Minibinder variants against a pyridoxamine 5'-phosphate oxidase family protein

Target, from Parenemella sanctibonifatiensis: MSQTHTRAEESGRFEQLPADECWLLLEQSAVARLAYVLAGRLELLPVTFRTYEGDGVRGLVFRTAASTRLAGLVEPTDAVVELDELDPDTATGWSVVARVRTGPAPDGVELPQPWAPGQRDVCIGLQVTSISGRIVSAPQQS

Starting binder, 76 residues: SLAERIKKQLKKNGSTKNMDIVFIILLGREFREEGFTDEQIDEALDLLIKFRKENPGATKEDLEEFKERVKEKLNQ

Co-folded model of the target and the binder:
Amino acid sequence: MSQTHTRAEESGRFEQLPADECWLLLEQSAVARLAYVLAGRLELLPVTFRTYEGDGVRGLVFRTAASTRLAGLVEPTDAVVELDELDPDTATGWSVVARVRTGPAPDGVELPQPWAPGQRDVCIGLQVTSISGRIVSAPQQS
Amino acid sequence: SLAERIKKQLKKNGSTKNMDIVFIILLGREFREEGFTDEQIDEALDLLIKFRKENPGATKEDLEEFKERVKEKLNQ
């Protein structure tokens, strides 16, 4: 009966991140992995993004060249965004997963400047429809 | 909310790494569970952000020791 503190306290910890904490982490981030299906093929690649919020809608925006396959995401489709980080010095990590609906970037959203003169960019909006996250901590061993 | 308090402190103290934000979240939760007021939590968050900026290599043990020092200060 008296062994509970040893077992429980040496386990790793998983703590949920409510949506507002997930957004706090996203707002301080710059790169996410975007997963989507195009022409029946699952694609996954990094995108550099900014967050936006307005009229009760929150999401991500990113810029891509018009010649890329990512530019096709102006046509609405479901996709997934994932971010994570692990710090080995503290044995702590976090992850956030968001389900999004793709489309054109919303009007009035501030976007980064184009990378090069003359390049035609497409601005993609990712409206978040659900978001979840967690904190992972390994137990201390000392 | 704790997220709103953290966002306020980040505006005050400047940006920090996302792993620092994770530790700030965990500290704030612990202080609420122990009954510290919102004002005491704000001071603790301020001190933690400054500590992390000054000690980027701090271990979990260092953070735990720091938390105890903050609790002692807040109870004076």
């Amino acid at each position: 009966m008296s062994q509970t503190h040893t077992r429980a306290e040496e386990s790793g910890r998983f703590e949920q991140l409510p949506a507002d904490e997930c957004w706090l982490l996203l707002e301080q981030s710059a790169v996410a992995r975007l997963a989507y299906v195009l022409a029946g093929r699952l694609e996954l690649l990094p995108v550099t993004f900014r967050t936006y919020e307005g009229d009760g809608v929150r999401g991500l925006v990113f810029r891509t060249a018009a010649s890329t396959r990512l530019a096709g995401l102006v046509e609405p489709t479901d996709a997934v965004v994932e971010l994570d980080e692990l710090d080995p010095d503290t044995a702590t990590g976090w992850s956030v997963v968001a389900r999004v609906r793709t489309g054109p970037a919303p009007d009035g959203v501030e976007l980064p400047q184009p990378w090069a003169p003359g390049q035609r960019d497409v601005c993609i909006g990712l409206q978040v429809t659900s978001i979840s996250g967690r904190i992972v901590s390994a137990p201390q061993q000392s | 909310s704790l997220a709103e308090r953290i966002k306020k402190q980040l505006k005050k103290n400047g940006s920090t790494k996302n792993m620092d934000i994770v530790f700030i979240i965990l500290l704030g939760r612990e202080f609420r569970e122990e009954g510290f007021t919102d004002e005491q939590i704000d001071e603790a968050l301020d001190l933690l952000i400054k500590f992390r900026k000054e000690n980027p290599g701090a271990t979990k043990e260092d953070l735990e020791e720091f938390k105890e020092r903050v609790k002692e200060k807040l109870n004076q």

The target site has a hydrophobic patch of L24, L25, W94 and I135, bordered by acidic D20, E21 and E27 and by a polar stretch containing E85, D87, T90 and T92. Binder helix 2 lies across the patch, helix 1 runs beside the target helix carrying D20 and L24, and helix 4 reaches target Q140. All structures and outcomes here are computed predictions, not experimental measurements. The starting binder is the first running best.

Variant 1. S15->G and R52->I change a binder loop serine that grazes target Q28 and a helix 3 arginine with no lasting target contact. The binder bearing both is predicted to perform like the running best, so neither is kept. G15 still grazes Q28, suggesting that the serine hydroxyl contributes little.

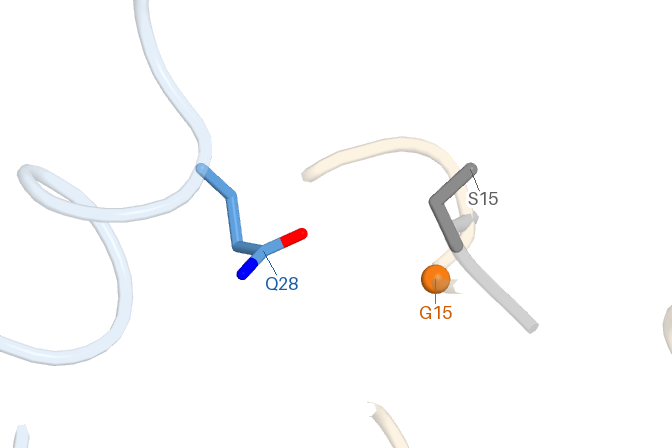
S15->G beside target Q28, with the old side chain in gray, the new residue in orange and the target in blue. The close-ups each come from a single predicted structure, whose polar contacts are dashed; the text goes by what most predictions agree on, which may be fewer bonds.

Variant 2. V22->M and R29->N both fall in helix 2. V22 rests against target W94 and I135, while R29 forms salt bridges with target E15 and E21 and a hydrogen bond to the Q16 backbone. Swapped into the running best, the pair impairs predicted binding. M22 adds a contact with target G93, but N29 manages only a hydrogen bond to E21. Lost charge pairing is a plausible cause, though the longer methionine may also contribute.

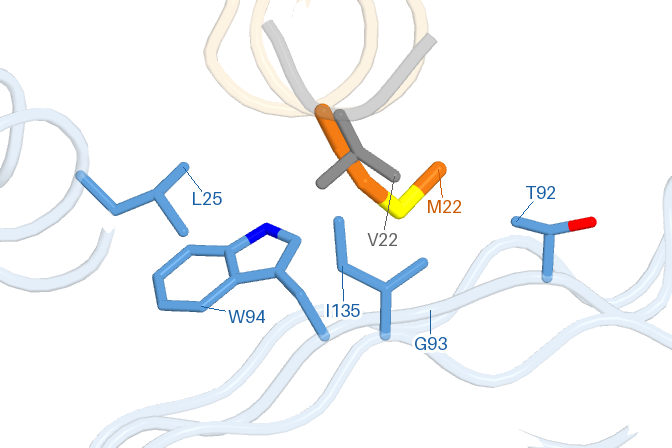
V22->M among target L25, G93, W94 and I135.

Variant 3. S15->A and E61->D replace the serine near target Q28 and a helix 4 glutamate outside the interface. Predicted affinity shows no real departure from the running best, which stays. Neither new residue holds a target contact, consistent with both positions being peripheral.

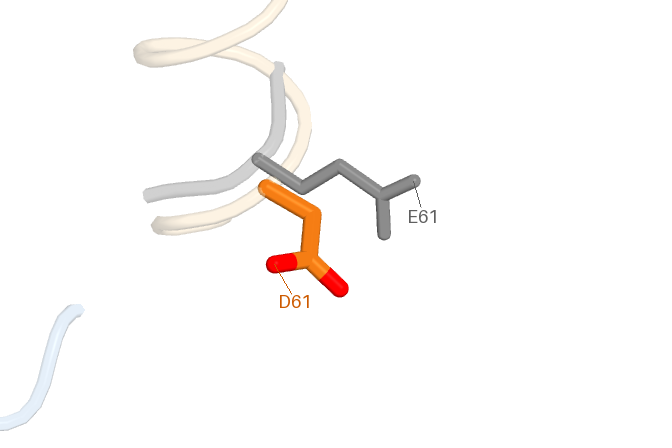
E61->D, with no target residue near enough to draw.

Variant 4. N18->K, D20->E and K60->E come together. Binder N18 hydrogen-bonds to target S29 and the L25 backbone and touches W94. Binder D20 has no steady partner, and K60 lies against target Q140. Given these mutations, modelled binding drops sharply. K18 reaches target Q28, S29, E85 and W94 without the hydrogen bonds, and E60 loses contact with the target. Either loss could matter, and their effects cannot be separated here.

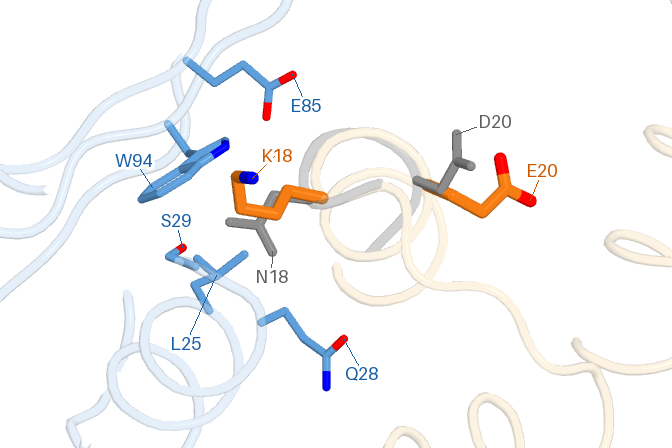
N18->K and D20->E, with target L25, Q28, S29, E85 and W94.

Variant 5. V22->A shortens the side chain resting on target W94 and I135. The binder bearing it is predicted to underperform the running best. A22 only brushes those residues, and binder N18 loses its hydrogen bond to the target L25 backbone. Valine's two methyl groups probably cover hydrophobic surface that alanine cannot reach.

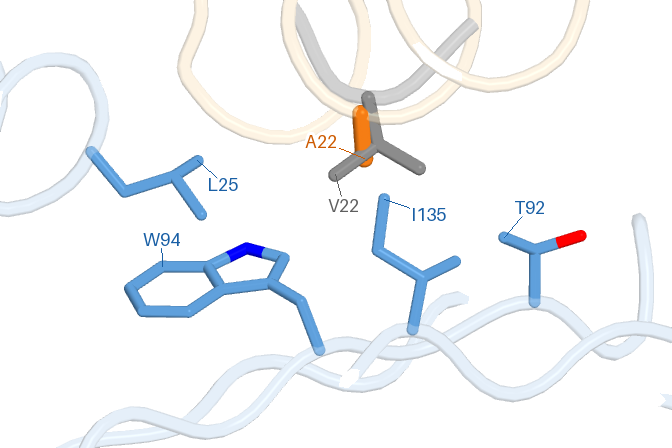
V22->A facing target L25, T92, W94 and I135.

Variant 6. S15->N and I25->Q alter the serine near target Q28 and a helix 2 isoleucine lying against target E21. Placed in the running best, they severely impair computed binding. N15 has no steady contact. Q25 gains a hydrogen bond to the E21 backbone, while binder R29 loses its bond to the target Q16 backbone. A polar amide near target L25 and I135 may cost more in shedding water than its new bond repays, though that mutation is not tested alone.

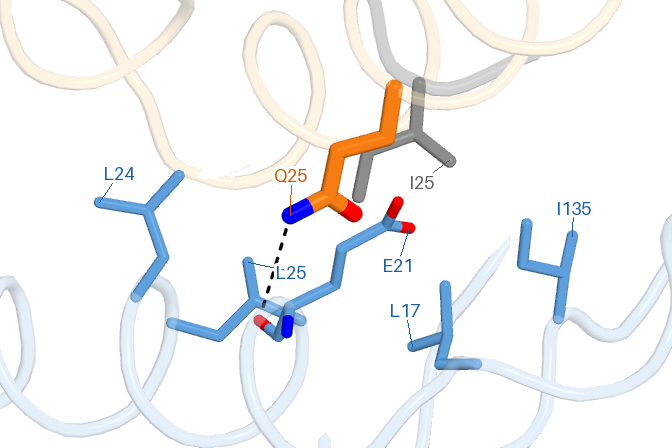
I25->Q among target L17, E21, L24, L25 and I135.

Variant 7. A3->I and K60->Q replace a helix 1 alanine tucked against target D20 and E21 and the lysine on target Q140. Predicted affinity declines steeply from the running best. I3 keeps the same neighbours, but binder S1 loses its hydrogen bond to target D20, and Q60 merely skims target T90. Crowding at position 3, the lost Q140 contact, or both may be responsible.

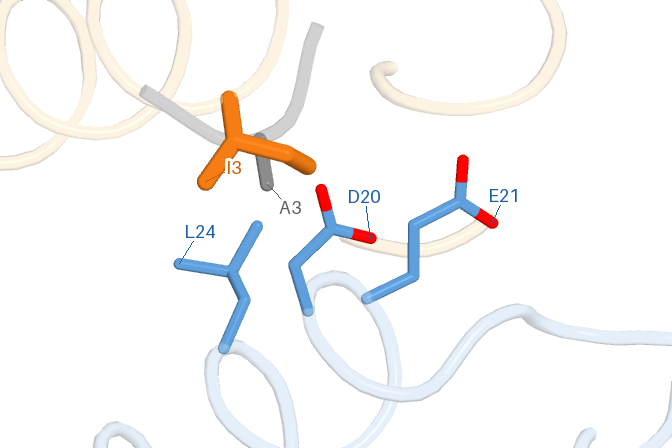
A3->I beside target D20, E21 and L24.

Variant 8. A3->G and K60->E remove the methyl group against target D20 and E21 and reverse the charge beside target Q140. With this pair, predicted binding drops. The G3 backbone hydrogen-bonds to target D20, E60 only grazes target T90, and binder F23 leaves target T90 and T92. Glycine may loosen helix 1, and glutamate may be poorly suited to a target stretch that already carries D87 and D89.

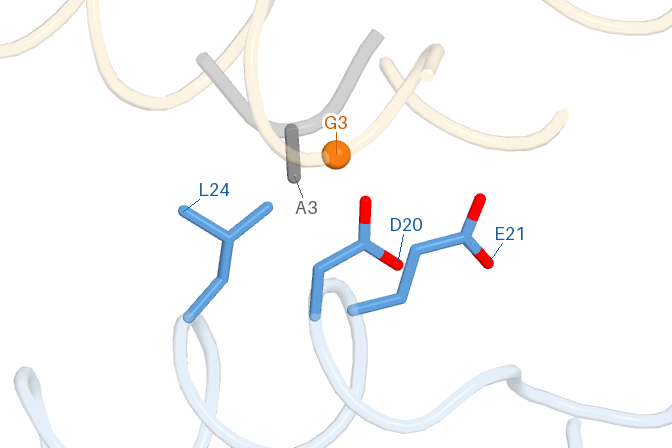
A3->G beside target D20, E21 and L24.

Variant 9. V22->L and L26->Y enlarge two helix 2 residues that both touch target I135, with V22 also meeting W94. The binder bearing them is predicted to underperform the running best by a wide margin. Both keep their partners and L22 adds target G93, but binder N18 loses its hold on target L25. The extra bulk may keep the helix from seating closely.

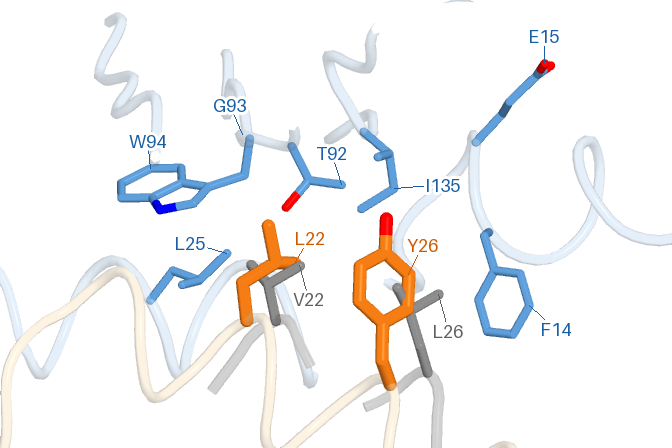
V22->L and L26->Y, with target F14, L25, G93, W94 and I135.

Variant 10. N18->P and F23->Y replace the asparagine bonded to target S29 and the L25 backbone, and a phenylalanine lying on target T90 and T92. Swapped into the running best, they boost predicted binding, and both are carried forward. P18 sits against target Q28, S29 and W94. Y23 keeps the ring contacts and adds hydrogen bonds to target D87 and T90. The hydroxyl appears well matched to this polar edge, and proline often suits the start of a helix, but neither can be credited alone.

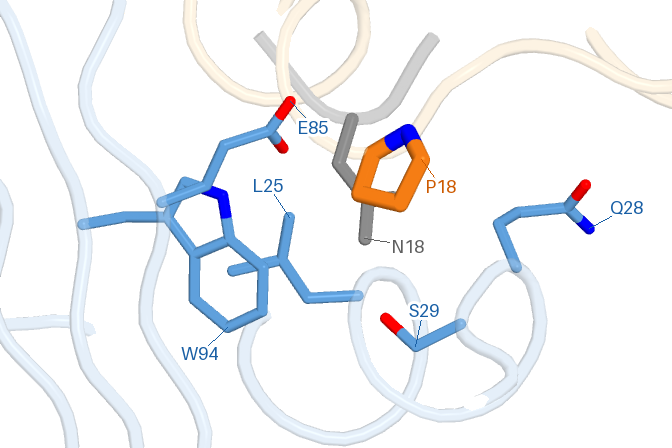
N18->P among target L25, Q28, S29, E85 and W94.

Variant 11. I49->L in helix 3, with D62->H and E68->Q in helix 4, changes residues that have no steady target contact. Predicted affinity improves over the running best, and all three mutations are kept. The new residues also stay clear of the target, so the contacts do not explain the gain.

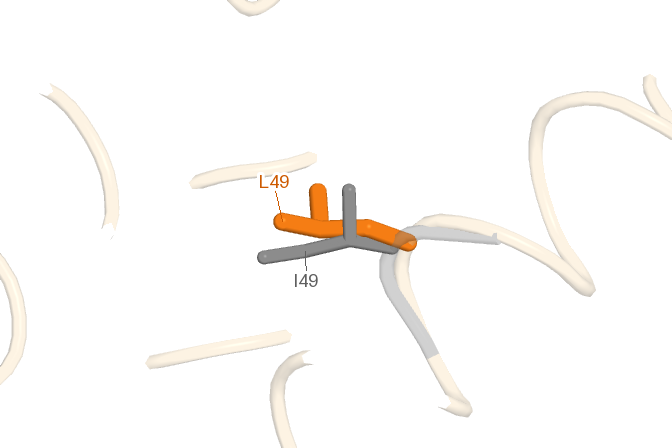
I49->L, with no target residue near enough to draw.

Variant 12. I24->G removes a helix 2 side chain that does not engage the target. Given this mutation, modelled binding rises, and the variant becomes the running best. G24 makes no contact itself, but binder A3 now meets target E21, binder I25 reaches target I135, and binder K7 trades proximity to positively charged target R58 for a salt bridge with E27. Backbone hydrogen bonds from binder T16 and M19 are lost. Removing the side chain may let the helices settle differently on the site.

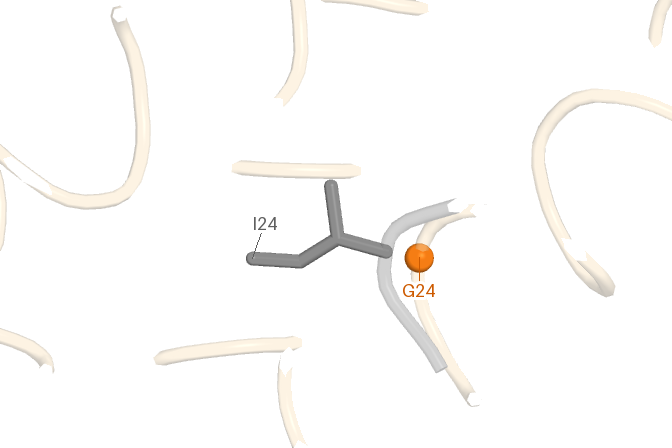
I24->G, with no target residue near enough to draw.

Variant 13. A3->F and K7->R change the alanine against target D20 and E21 and the lysine that touches target L24 and pairs with E27. The binder bearing both is predicted to fall far short of the running best. F3 contacts target D20 and L24, while binder I6 loses L24. R7 keeps the salt bridge but comes close to target R58. Crowding by the ring and repulsion between the arginines are both plausible causes.

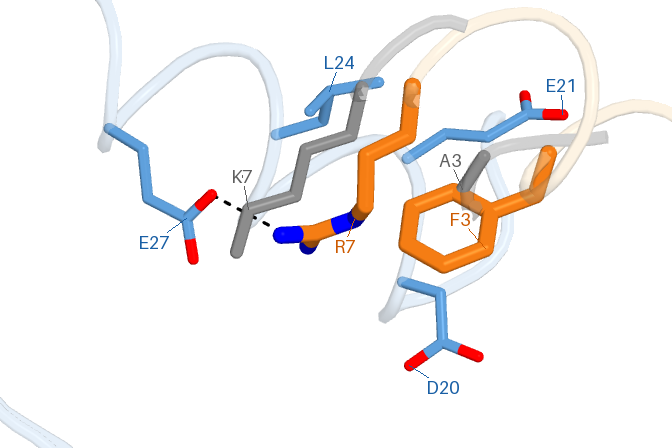
A3->F and K7->R along target D20, E21, L24 and E27.

Variant 14. L63->E puts a charge on a helix 4 position that lightly brushes target T90. Introduced into the running best, it leaves predicted binding essentially unaltered and is not kept. E63 brushes T90 just as lightly, so the position probably matters little to the interface.

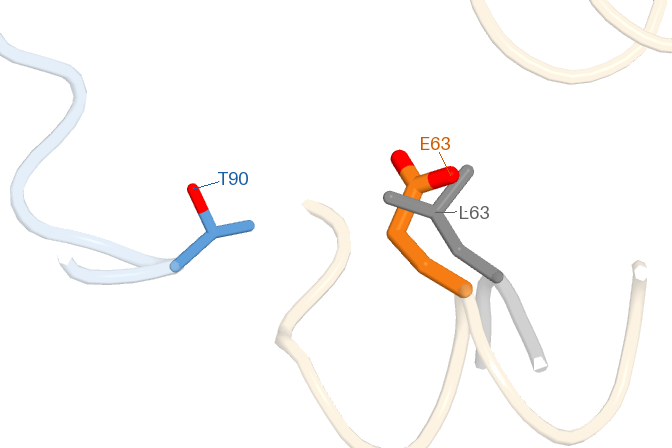
L63->E near target T90.

Variant 15. P18->K, Y23->E and K60->E come together. Binder P18 rests on target Q28 and W94, Y23 hydrogen-bonds to target D87 and T90, and K60 touches target Q140 and bonds to the A138 backbone. Computed affinity shows a large decline from the running best. K18 keeps its neighbours and adds target S29, but E23 and E60 lose their hydrogen bonds and make only glancing contacts. Those losses, with negative charge added near target D87 and D89, likely contribute.

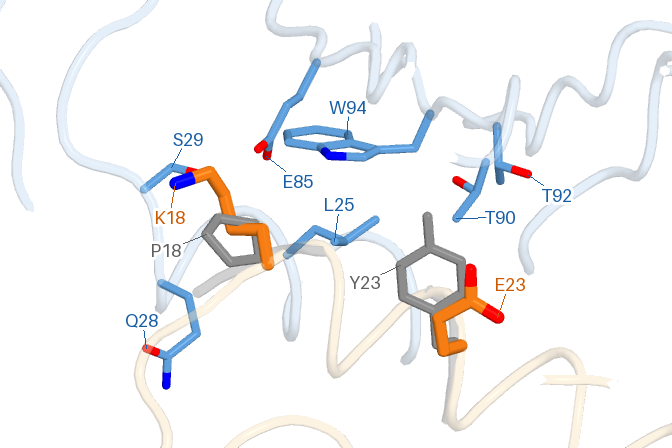
P18->K and Y23->E, with target Q28, S29, T90, T92 and W94.

Variant 16. P18->A replaces the binder proline against target Q28 and W94. Expected binding stays about level, and proline is retained. A18 touches only W94, while the binder S15 backbone picks up a hydrogen bond to Q28. The proline ring therefore seems dispensable, which hints that Y23 matters more in variant 10 without proving it.

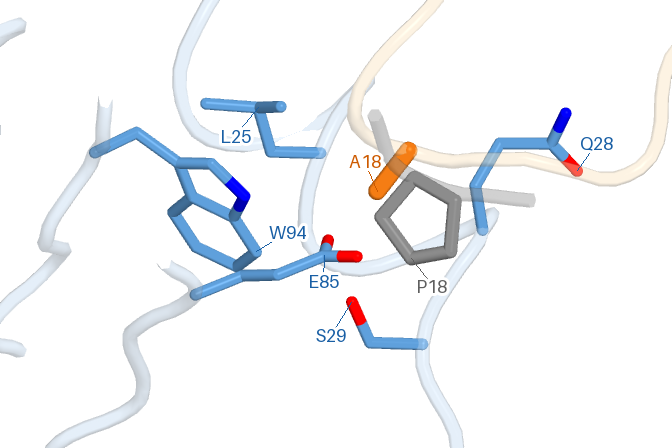
P18->A among target L25, Q28, S29, E85 and W94.

Variant 17. I21->M changes a helix 2 isoleucine nestled against target L24, L25 and Q28. The binder bearing it is predicted to underperform the running best. M21 keeps the leucines but loses Q28, and binder A3 and I6 lose their contacts with the same target helix. The compact, branched isoleucine probably lets both binder helices lie closer than methionine does.

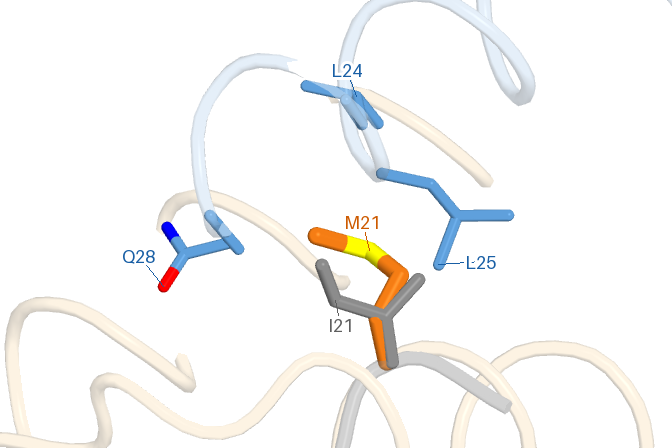
I21->M against target L24, L25 and Q28.

Variant 18. A3->R places a long, positive side chain where alanine meets target D20 and E21. Swapped into the running best, it greatly impairs predicted binding. R3 forms a salt bridge with E21, bonds to the target Q16 backbone and touches target P18. However, binder I6 and K7 leave target L24, K7 switches from target E27 to E21, and binder E4 comes near the like-charged E21. The arginine seems to displace helix 1 at a cost its salt bridge cannot cover, in line with the other bulky replacements here.

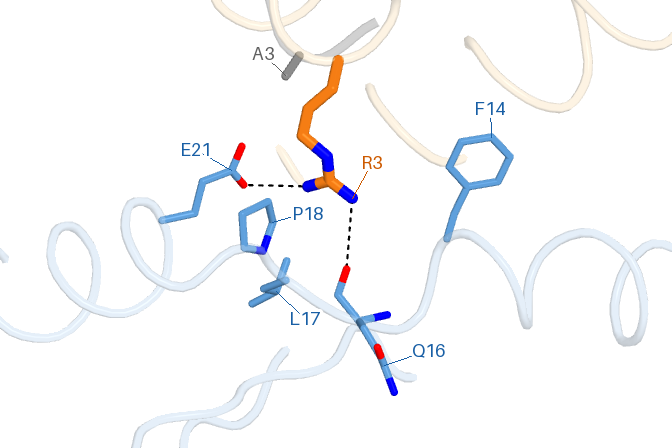
A3->R, with the old binder laid onto the new pose, beside target Q16, P18 and E21.

The best design overall is variant 12, which carries N18->P, F23->Y, I24->G, I49->L, D62->H and E68->Q. It is predicted to bind far better than the start, and its interface is modelled with confidence.

Final binder: SLAERIKKQLKKNGSTKPMDIVYGILLGREFREEGFTDEQIDEALDLLLKFRKENPGATKEHLEEFKQRVKEKLNQ

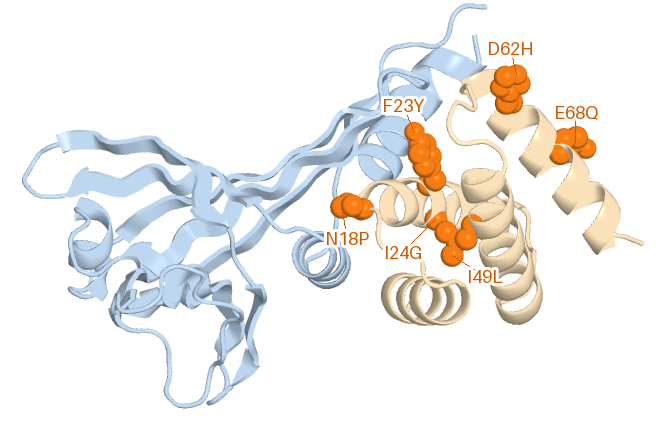
The final complex, with the target pale blue, the binder pale orange and the side chains that differ from the start as orange spheres.

The predictions favor a binder whose helix 2 covers target L24, L25, W94 and I135 with closely fitted aliphatic side chains: I21, V22, I25 and L26. Methionine at 21 and alanine at 22 each lower predicted binding, as do combinations that enlarge 22 and 26 or make 25 polar. At the edges, they favor tyrosine at 23 for target D87 and T90, arginine at 29 and lysine at 7 for target E21 and E27, and lysine at 60 for target A138 and Q140, although these four are changed only in combinations. Binder I6, L10 and M19 also contact the target but are untested.

Binder position 18 accepts compact proline or alanine, and position 3 fares best as alanine. Away from the interface, glycine at 24 and the L49, H62 and Q68 set are favored. The predictions argue against bulk at position 3, even with a complementary charge, and against combinations that put lysine at 18 or glutamate at 23 or 60.